The target is the transcriptional repressor PaaX-like central Cas2-like domain-containing protein from the Parcubacteria group.

Target sequence: MIDRLKRKNIIEKQLTGVILSKNGKEYVRRKIDSLKQFSKPKNISKDKNLLLMFDVPTERKPEREWLRWHLKKFDYMMIQKSVWVGPSPLPAEFKKYLEEIKLDKCIRIFKLARSYIE

Starting binder sequence: HLTPAEQRRYDFERIAKLLRILGLSRRDAERIAESFLRADERLGLSPEEGGIFVVRAYERASGVRLSAEDYRFAVHGFKTLIETIKEERAAQ

Folding the sequences together gives this model.
């Protein structure tokens, strides 16, 4: 079933390059929109004392982009693509959801001895 | 856009910055960043080899022995930074 759908998508890509690019972007957007959305915490510390590293596989690109959007919303700052610093704590309901969608194993959080200053 | 010298300084600063975020002194972070860049220039390290190089140097300098899981993610963090560095240099 899944393999048959992938072959159909590949054929459409070969025949209609522009449409396949649009279809790829639309799939990612719909997948992101299907994921739970979290509000910005009310009492965000100004201290950036958590280092968050992630290693999200390419096939989970929508979840990676969803993660990045929420890190920005939570006042995390990007050091580089997969390494972010931000305030403690990461919201508890967000952490619980990471476990529910099995993204928690792709993420490691380190507590910094000193808050990061840009 | 950047000259090779400017790009090297930028690469040095990014590696040293991540090491300082992990808790190293400025001196140790800068020494490791320079050591890595020299090793990479001489040997052509892969991003994976570079990540391992930097993290092992971090453990020696800090005295911290990372758990297997922390080590894996730390190596990945430096690997992806080095991938970005090499991609940027190739785009010049």
């Amino acid at each position: 079933m899944i393999d048959r759908l992938k072959r159909k998508n590949i054929i459409e890509k070969q025949l209609t390059g522009v449409i396949l690019s649009k279809n790829g972007k639309e799939y990612v957007r719909r997948k992101i929109d299907s994921l739970k959305q979290f509000s910005k915490p009310k009492n965000i510390s100004k201290d950036k004392n958590l280092l968050l590293m992630f290693d999200v596989p390419t096939e989970r690109k929508p979840e990676r982009e969803w993660l990045r959007w929420h890190l920005k919303k939570f006042d995390y700052m990007m050091i580089q693509k997969s390494v972010w610093v931000g305030p403690s704590p990461l919201p508890a309901e967000f952490k619980k959801y990471l476990e529910e969608i099995k993204l928690d194993k792709c993420i490691r959080i380190f507590k910094l001895a000193r808050s990061y200053i840009e | 856009h950047l000259t090779p010298a400017e790009q090297r300084r930028y690469d040095f600063e990014r590696i040293a910055k991540l090491l300082r975020i992990l808790g190293l002194s400025r001196r140790d972070a800068e020494r490791i960043a320079e050591s890595f860049l020299r090793a990479d220039e001489r040997l052509g390290l892969s991003p994976e080899e570079g990540g391992i190089f930097v993290v092992r140097a971090y453990e020696r300098a800090s005295g911290v022995r990372l758990s297997a899981e922390d080590y894996r993610f730390a190596v990945h963090g430096f690997k992806t930074l080095i991938e970005t560095i090499k991609e940027e240099r190739a785009a010049q």

All structures and effects described here are predictions from a structural model, and none has been verified by measurement.

## Trial 1: F36Y/E48R

F36 lies in the binder's second helix and E48 in its third, and neither keeps up any contact with the target. With F36Y/E48R in place, the binder is predicted to outperform the starting design, and it becomes the running best. Y36 and R48 are also out of contact, so the interface does not explain the gain. An effect on the binder's own fold or overall charge is possible, and either substitution could be responsible.

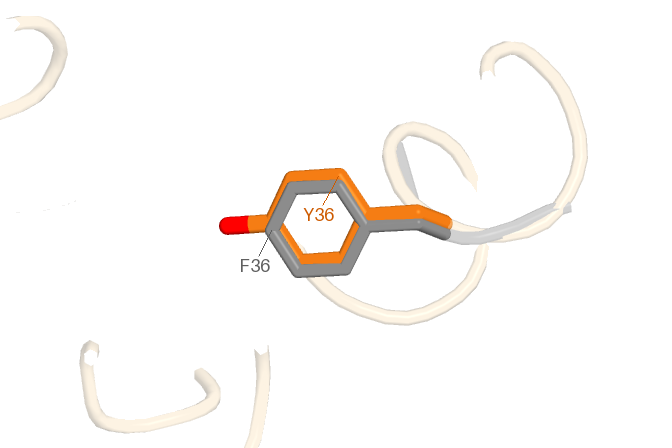
F36Y, with no target residue near enough to draw; in all close-ups the old side chain is gray, the new one orange and target residues blue. These views use one predicted model apiece and draw its polar contacts as dashes; some don't hold up in repeat predictions, and the text doesn't count them.

## Trial 2: L22V/D70L/H76Y

L22, in the binder's first helix, rests against target L51. In the fourth helix, D70 forms a salt bridge with target R108 and lies against F110, while H76 meets target D55. Once L22V/D70L/H76Y is introduced, the binder is predicted to bind much more loosely, and the variant is dropped. The model cannot place it reliably on the target. Leucine cannot replace the charge that pairs with R108, which is one plausible cause, but the shorter V22 and bulkier Y76 may also contribute.

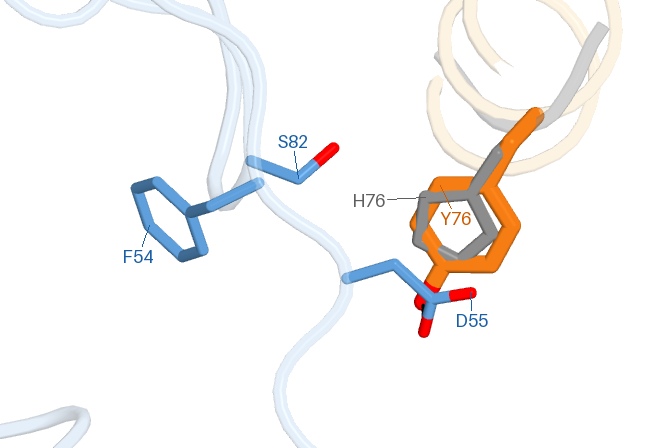
H76Y with target F54, D55 and S82.

## Trial 3: E69Y/L81V

Both positions are in the binder's fourth helix, where E69 lies along target R108 and forms a salt bridge with it, and L81 touches target Q80. For E69Y/L81V, predicted binding worsens sharply, and the running best stays. Y69 still lies against R108 and adds a hydrogen bond to the backbone of target K105, and V81 still reaches Q80. However, the salt bridge is gone, and binder F73 loses its contact with target M53. The new hydrogen bond apparently cannot make up for these losses or for valine's poor helix preference.

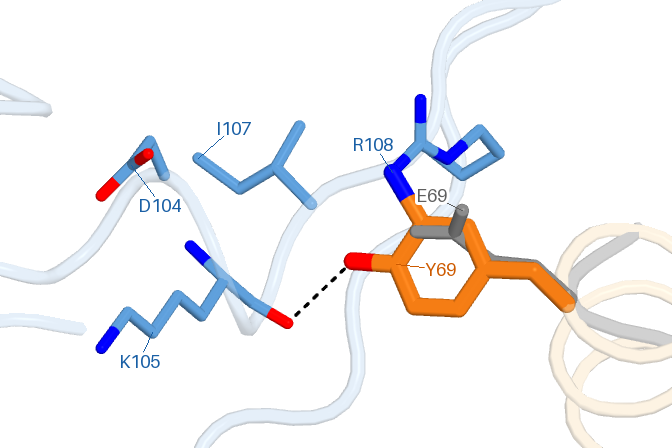
E69Y with target D104, K105, I107 and R108.

## Trial 4: K17F/F73D

K17, in the binder's first helix, lies against target Y116 and hydrogen bonds to it. F73, in the fourth, nestles among target M53, F54, D55, C106, I107 and R108. Of the running best and the K17F/F73D variant, the better predicted binder is the running best, by a wide margin. The variant has no dependable docked position. Aspartate probably suits this site poorly, since it puts a small charged group into a largely nonpolar patch beside the like-charged D55. F17 also lacks lysine's hydrogen-bonding group, so the loss cannot be assigned to one position.

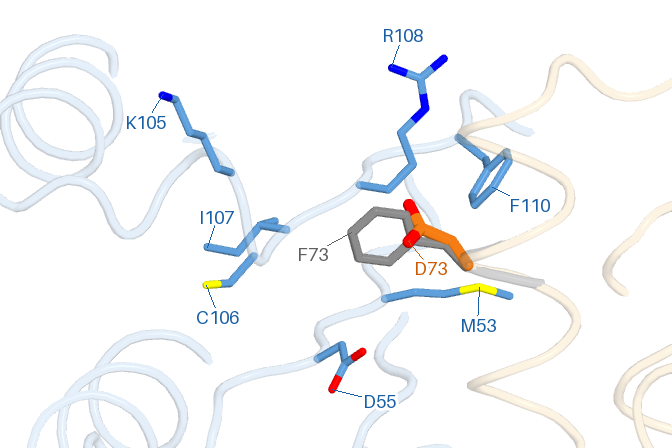
F73D, overlaid on the earlier design's pose, with target M53, D55, K105, C106, I107, R108 and F110.

## Trial 5: L18I/D70N/A74S

Binder L18, in the first helix, only grazes target I79 and V83, and A74, in the fourth, only grazes M53. D70 holds its salt bridge to target R108. Against the running best, L18I/D70N/A74S is predicted to be far weaker and is set aside. Its binding mode is too uncertain to yield contacts. Asparagine keeps aspartate's shape without its charge, and serine brings a hydroxyl next to a nonpolar methionine. Either could hurt, as could the branching of I18 close to the helix backbone.

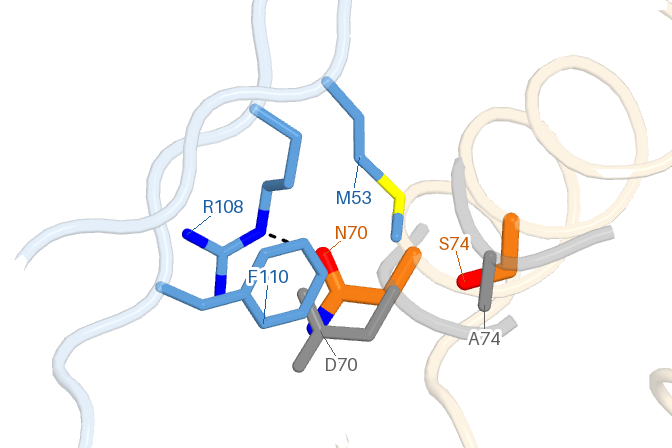
D70N and A74S with target M53, R108 and F110.

## Trial 6: D70P/A74R/E87K

All these substitutions fall in the binder's fourth helix. D70 contacts target R108 and F110, A74 is just within reach of M53, and E87 brushes K81. With D70P/A74R/E87K in place, the binder is predicted to fall far short of the running best, which is kept. No trustworthy complex emerges. Proline removes the acid and probably disturbs the helix, while R74 and K87 add positive charge near target R108 and K81. These likely liabilities cannot be separated here.

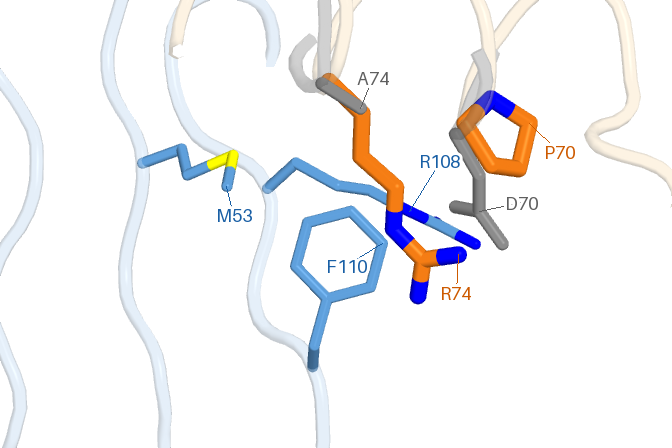
D70P and A74R, overlaid on the earlier design's pose, with target M53, R108 and F110.

## Trial 7: R72H

R72, in the binder's fourth helix, forms a salt bridge with D55 in a target loop. Once R72H is made, the binder is predicted to bind about as before, and the running best keeps R72. H72 forms a hydrogen bond to D55 in place of the salt bridge. This suggests that a hydrogen-bond donor is enough here and that a full positive charge adds little.

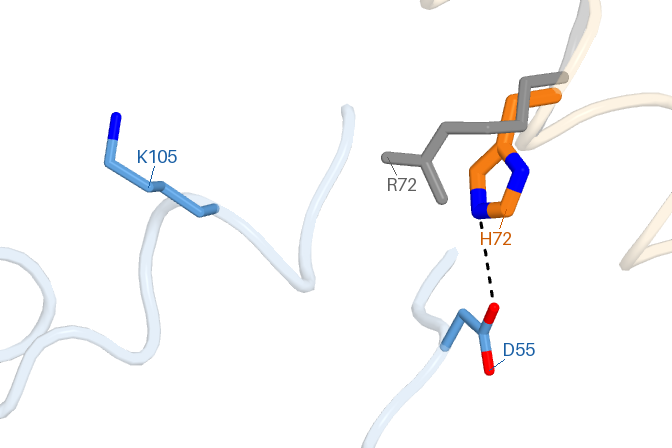
R72H with target D55 and K105.

## Trial 8: L18V/E69Q

Binder L18 makes only glancing contact with target I79 and V83, while E69 lies against R108 and pairs with its charge. For L18V/E69Q, predicted binding deteriorates greatly, and neither substitution is kept. The model is unsure where the variant sits. Glutamine is close to glutamate in size, so the missing charge is a reasonable suspect. Valine is also smaller than leucine and less suited to a helix, and L18 may support the binder's fold despite touching the target so little.

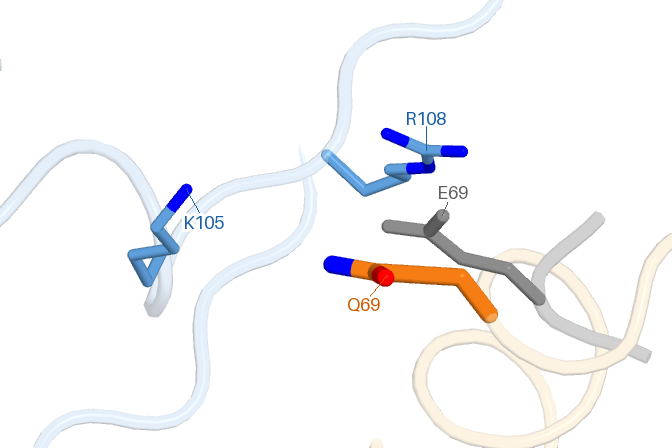
E69Q with target K105 and R108.

## Trial 9: F73P

This substitution changes only binder F73, whose ring sits between the target's M53 to D55 and C106 to R108 segments. Between the running best and F73P, the prediction heavily favors the running best, which stays. The variant finds no convincing placement. Proline both removes the ring and interrupts backbone hydrogen bonding in the helix, so lost packing and a distorted helix are both likely explanations.

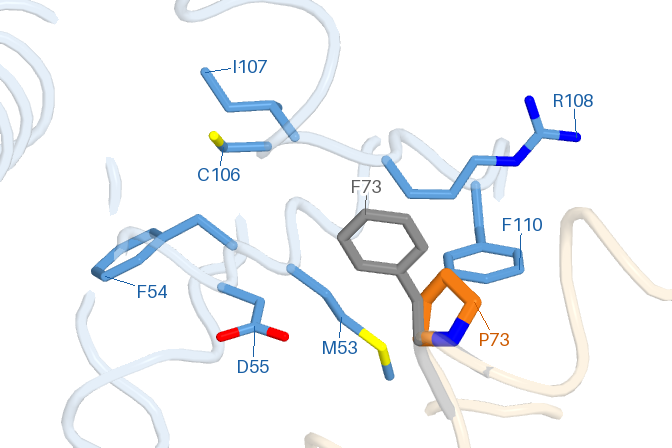
F73P, overlaid on the earlier design's pose, with target M53, F54, D55, C106, I107, R108 and F110.

## Trial 10: F73L

Binder F73, with the same contacts around target M53 and I107, is now exchanged for another hydrophobic residue. Compared with the running best, F73L is predicted to be much weaker, and F73 is retained. Again the complex cannot be modelled with confidence. Leucine is nonpolar and comfortable in a helix, which makes this result more informative than the aspartate or proline variants. Hydrophobicity alone seems insufficient, and the site probably needs the size and flat face of the phenyl ring.

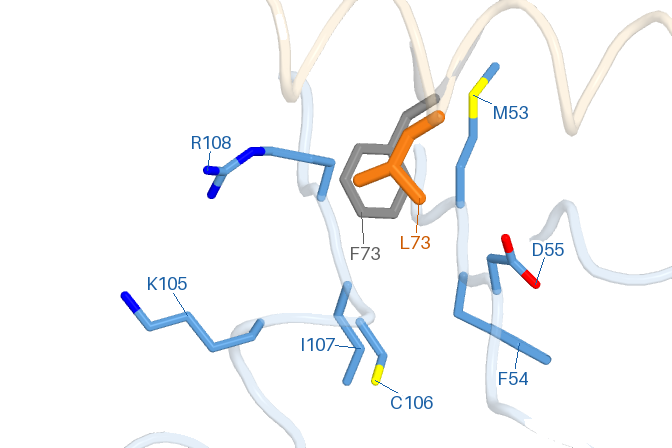
F73L with target M53, F54, D55, K105, C106, I107 and R108.

## Trial 11: H76F

Binder H76 sits about a helical turn beyond F73, against target D55. With H76F in place, the binder is predicted to underperform the running best badly, so H76 stays. F76 still touches D55, and binder T80 gains a contact with target K81. Elsewhere, binder I21 loses target I79, R72 loses its salt bridge to D55, and F73 loses F54.

A phenyl ring offers the aspartate no hydrogen bond, and its extra bulk appears to shift the wider interface. Tyrosine at this position in trial 2 also accompanied a large predicted loss, consistent with a preference for a compact polar ring.

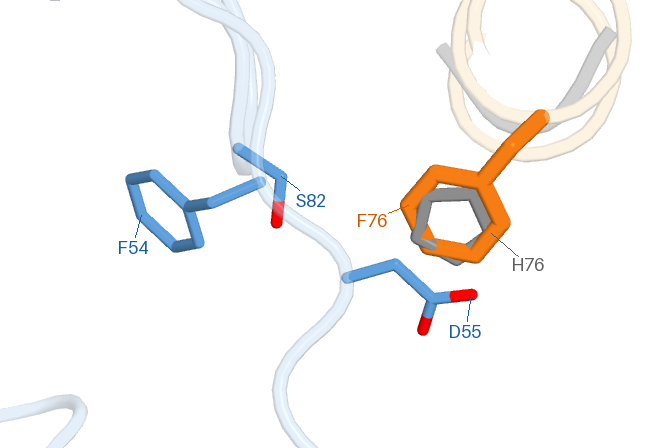
H76F with target F54, D55 and S82.

## Trial 12: A74L

Binder A74, next to F73, offers only a methyl group that scarcely reaches target M53. Once A74L is introduced, the binder is predicted to bind more tightly, and this variant becomes the running best. L74 settles against both M53 and F110, nonpolar residues on the target's strands. As the only change, it can take the credit, probably because it fills space that alanine leaves empty. The serine and arginine tried here earlier would suit that surface poorly, although both came with other substitutions.

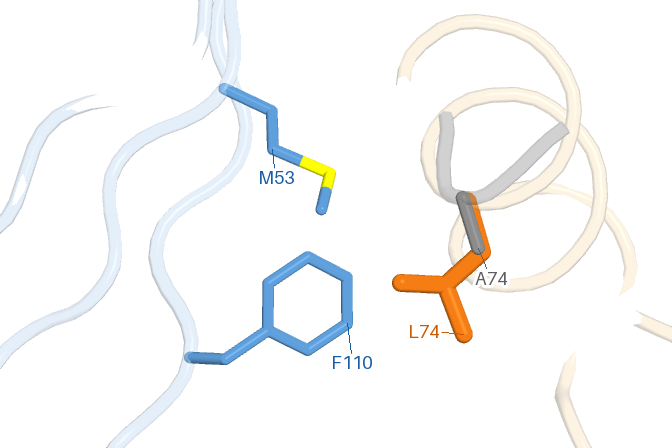
A74L with target M53 and F110.

## Trial 13: Y10K

Y10 is in the binder's first helix and has no lasting contact with the target. For Y10K, predicted binding holds at about the same level, and Y10 is kept. K10 stays clear of the target too. Binder F73 picks up a contact with target D55, to no evident benefit. Position 10 seems to tolerate a large chemical change because it lies outside the interface.

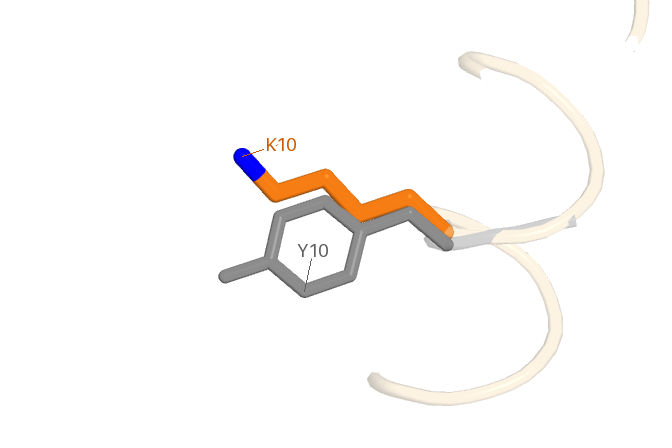
Y10K, with no target residue near enough to draw.

## Trial 14: Y71R/L74V/I85M

In the binder's fourth helix, Y71 and I85 make no regular contact with the target, while L74 rests on target M53 and F110. Of the running best and Y71R/L74V/I85M, the better predicted binder is the variant, and all its substitutions are carried forward. V74 keeps both contacts, and R71 and M85 remain out of contact. Binder F73 gains target D55, while L22 loses L51.

These contacts do not clearly explain the gain, since the same F73 contact appeared in trial 13 without effect. Valine seems large enough for the nonpolar patch, but nothing isolates it as better than leucine.

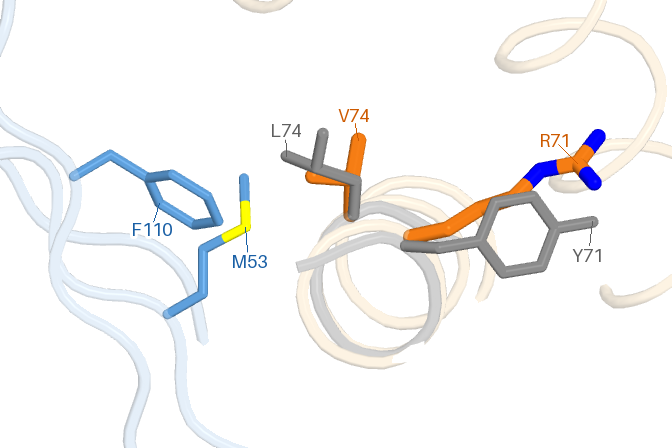
L74V and Y71R with target M53 and F110.

## Trial 15: I21V/E69R/F73H

Binder I21, in the first helix, fits among target L51, I79, L112 and Y116. E69 lies against R108, and F73 occupies its site by M53 and I107. Relative to the running best, I21V/E69R/F73H is predicted to be far weaker and is discarded. The model settles on no reliable arrangement. Valine trims a well-surrounded hydrophobic side chain, R69 sets a positive charge against R108, and histidine is smaller and more polar than phenylalanine. Any of these could contribute, though the result fits the other substitutions at position 73.

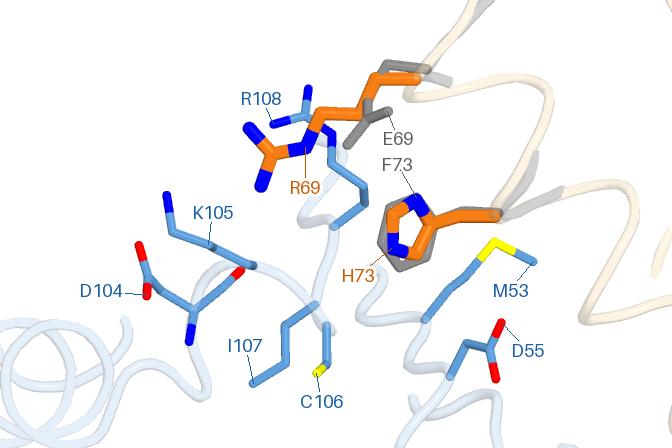
F73H and E69R with target M53, D55, D104, K105, C106, I107 and R108.

## Trial 16: L18P/E69Y

Binder L18 lightly touches target M53, I79 and V83, and E69 lies along R108. With L18P/E69Y in place, the binder is predicted to trail far behind the running best, which is unchanged. P18 retains only a faint contact with I79, and Y69 stays against R108. Binder L22 regains target L51, while L81 loses Q80. Proline probably distorts the first helix. E69Y was also part of a large predicted loss in trial 3, but neither trial tests it alone.

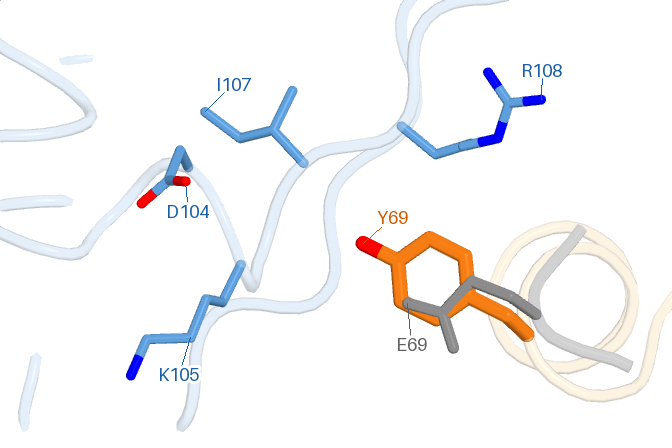
E69Y with target D104, K105, I107 and R108.

## Trial 17: D70E

Binder D70 forms its salt bridge with target R108 and touches F110. Once D70E is made, the binder is predicted to bind much as before, and the running best keeps D70. E70 preserves the salt bridge and lies against both R108 and F110. Together with the leucine, asparagine and proline variants, this suggests that negative charge matters more than side-chain length, although those variants all carried other changes.

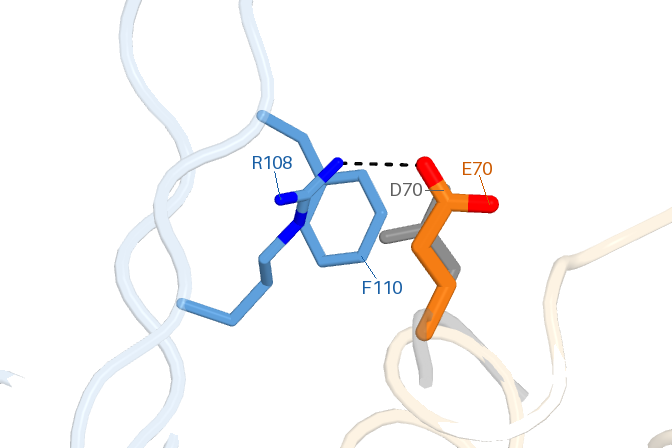
D70E with target R108 and F110.

## The resulting design

The best design overall comes from trial 14 and differs from the start by F36Y/E48R/Y71R/A74V/I85M. It is predicted to bind far better than the starting binder, with a confidently modelled interface.

Final binder sequence: HLTPAEQRRYDFERIAKLLRILGLSRRDAERIAESYLRADERLGLSPREGGIFVVRAYERASGVRLSAEDRRFVVHGFKTLIETMKEERAAQ

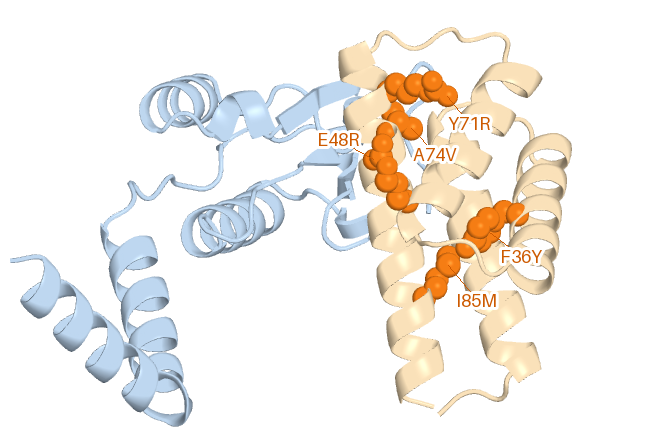
The whole final complex, with the target pale blue, the binder pale orange and the side chains that differ from the start as orange spheres.

## What this target wants from a binder

The predictions favor an interface carried mainly by the binder's fourth helix. At its center is phenylalanine at 73, between target M53 to D55 and C106 to R108, where even leucine is a poor substitute. Beside it, they favor leucine or valine at 74 to cover target M53 and F110.

Around this nonpolar center, the predictions favor polar partners. Aspartate or glutamate at 70 pairs with target R108, and glutamate at 69 is the safest choice, although it was never varied alone. Target D55 is served by arginine or histidine at 72 and histidine at 76. The hydrogen bonds from the binder's G77 backbone to target Q80, and from T80 to Q80 and S82, persist from start to finish but were not tested.

The first helix adds I21 against target L51, I79, L112 and Y116, and K17 against Y116. These residues and L18 were changed only in combinations, all predicted to bind much worse, so keeping them is the cautious choice.

The predictions argue against smaller or polar residues at 73, phenylalanine at 76, removing the acids near target R108, and proline in either contacting helix. Positions outside the interface remain worth varying, since some predicted gains came with changes there that the contacts do not explain.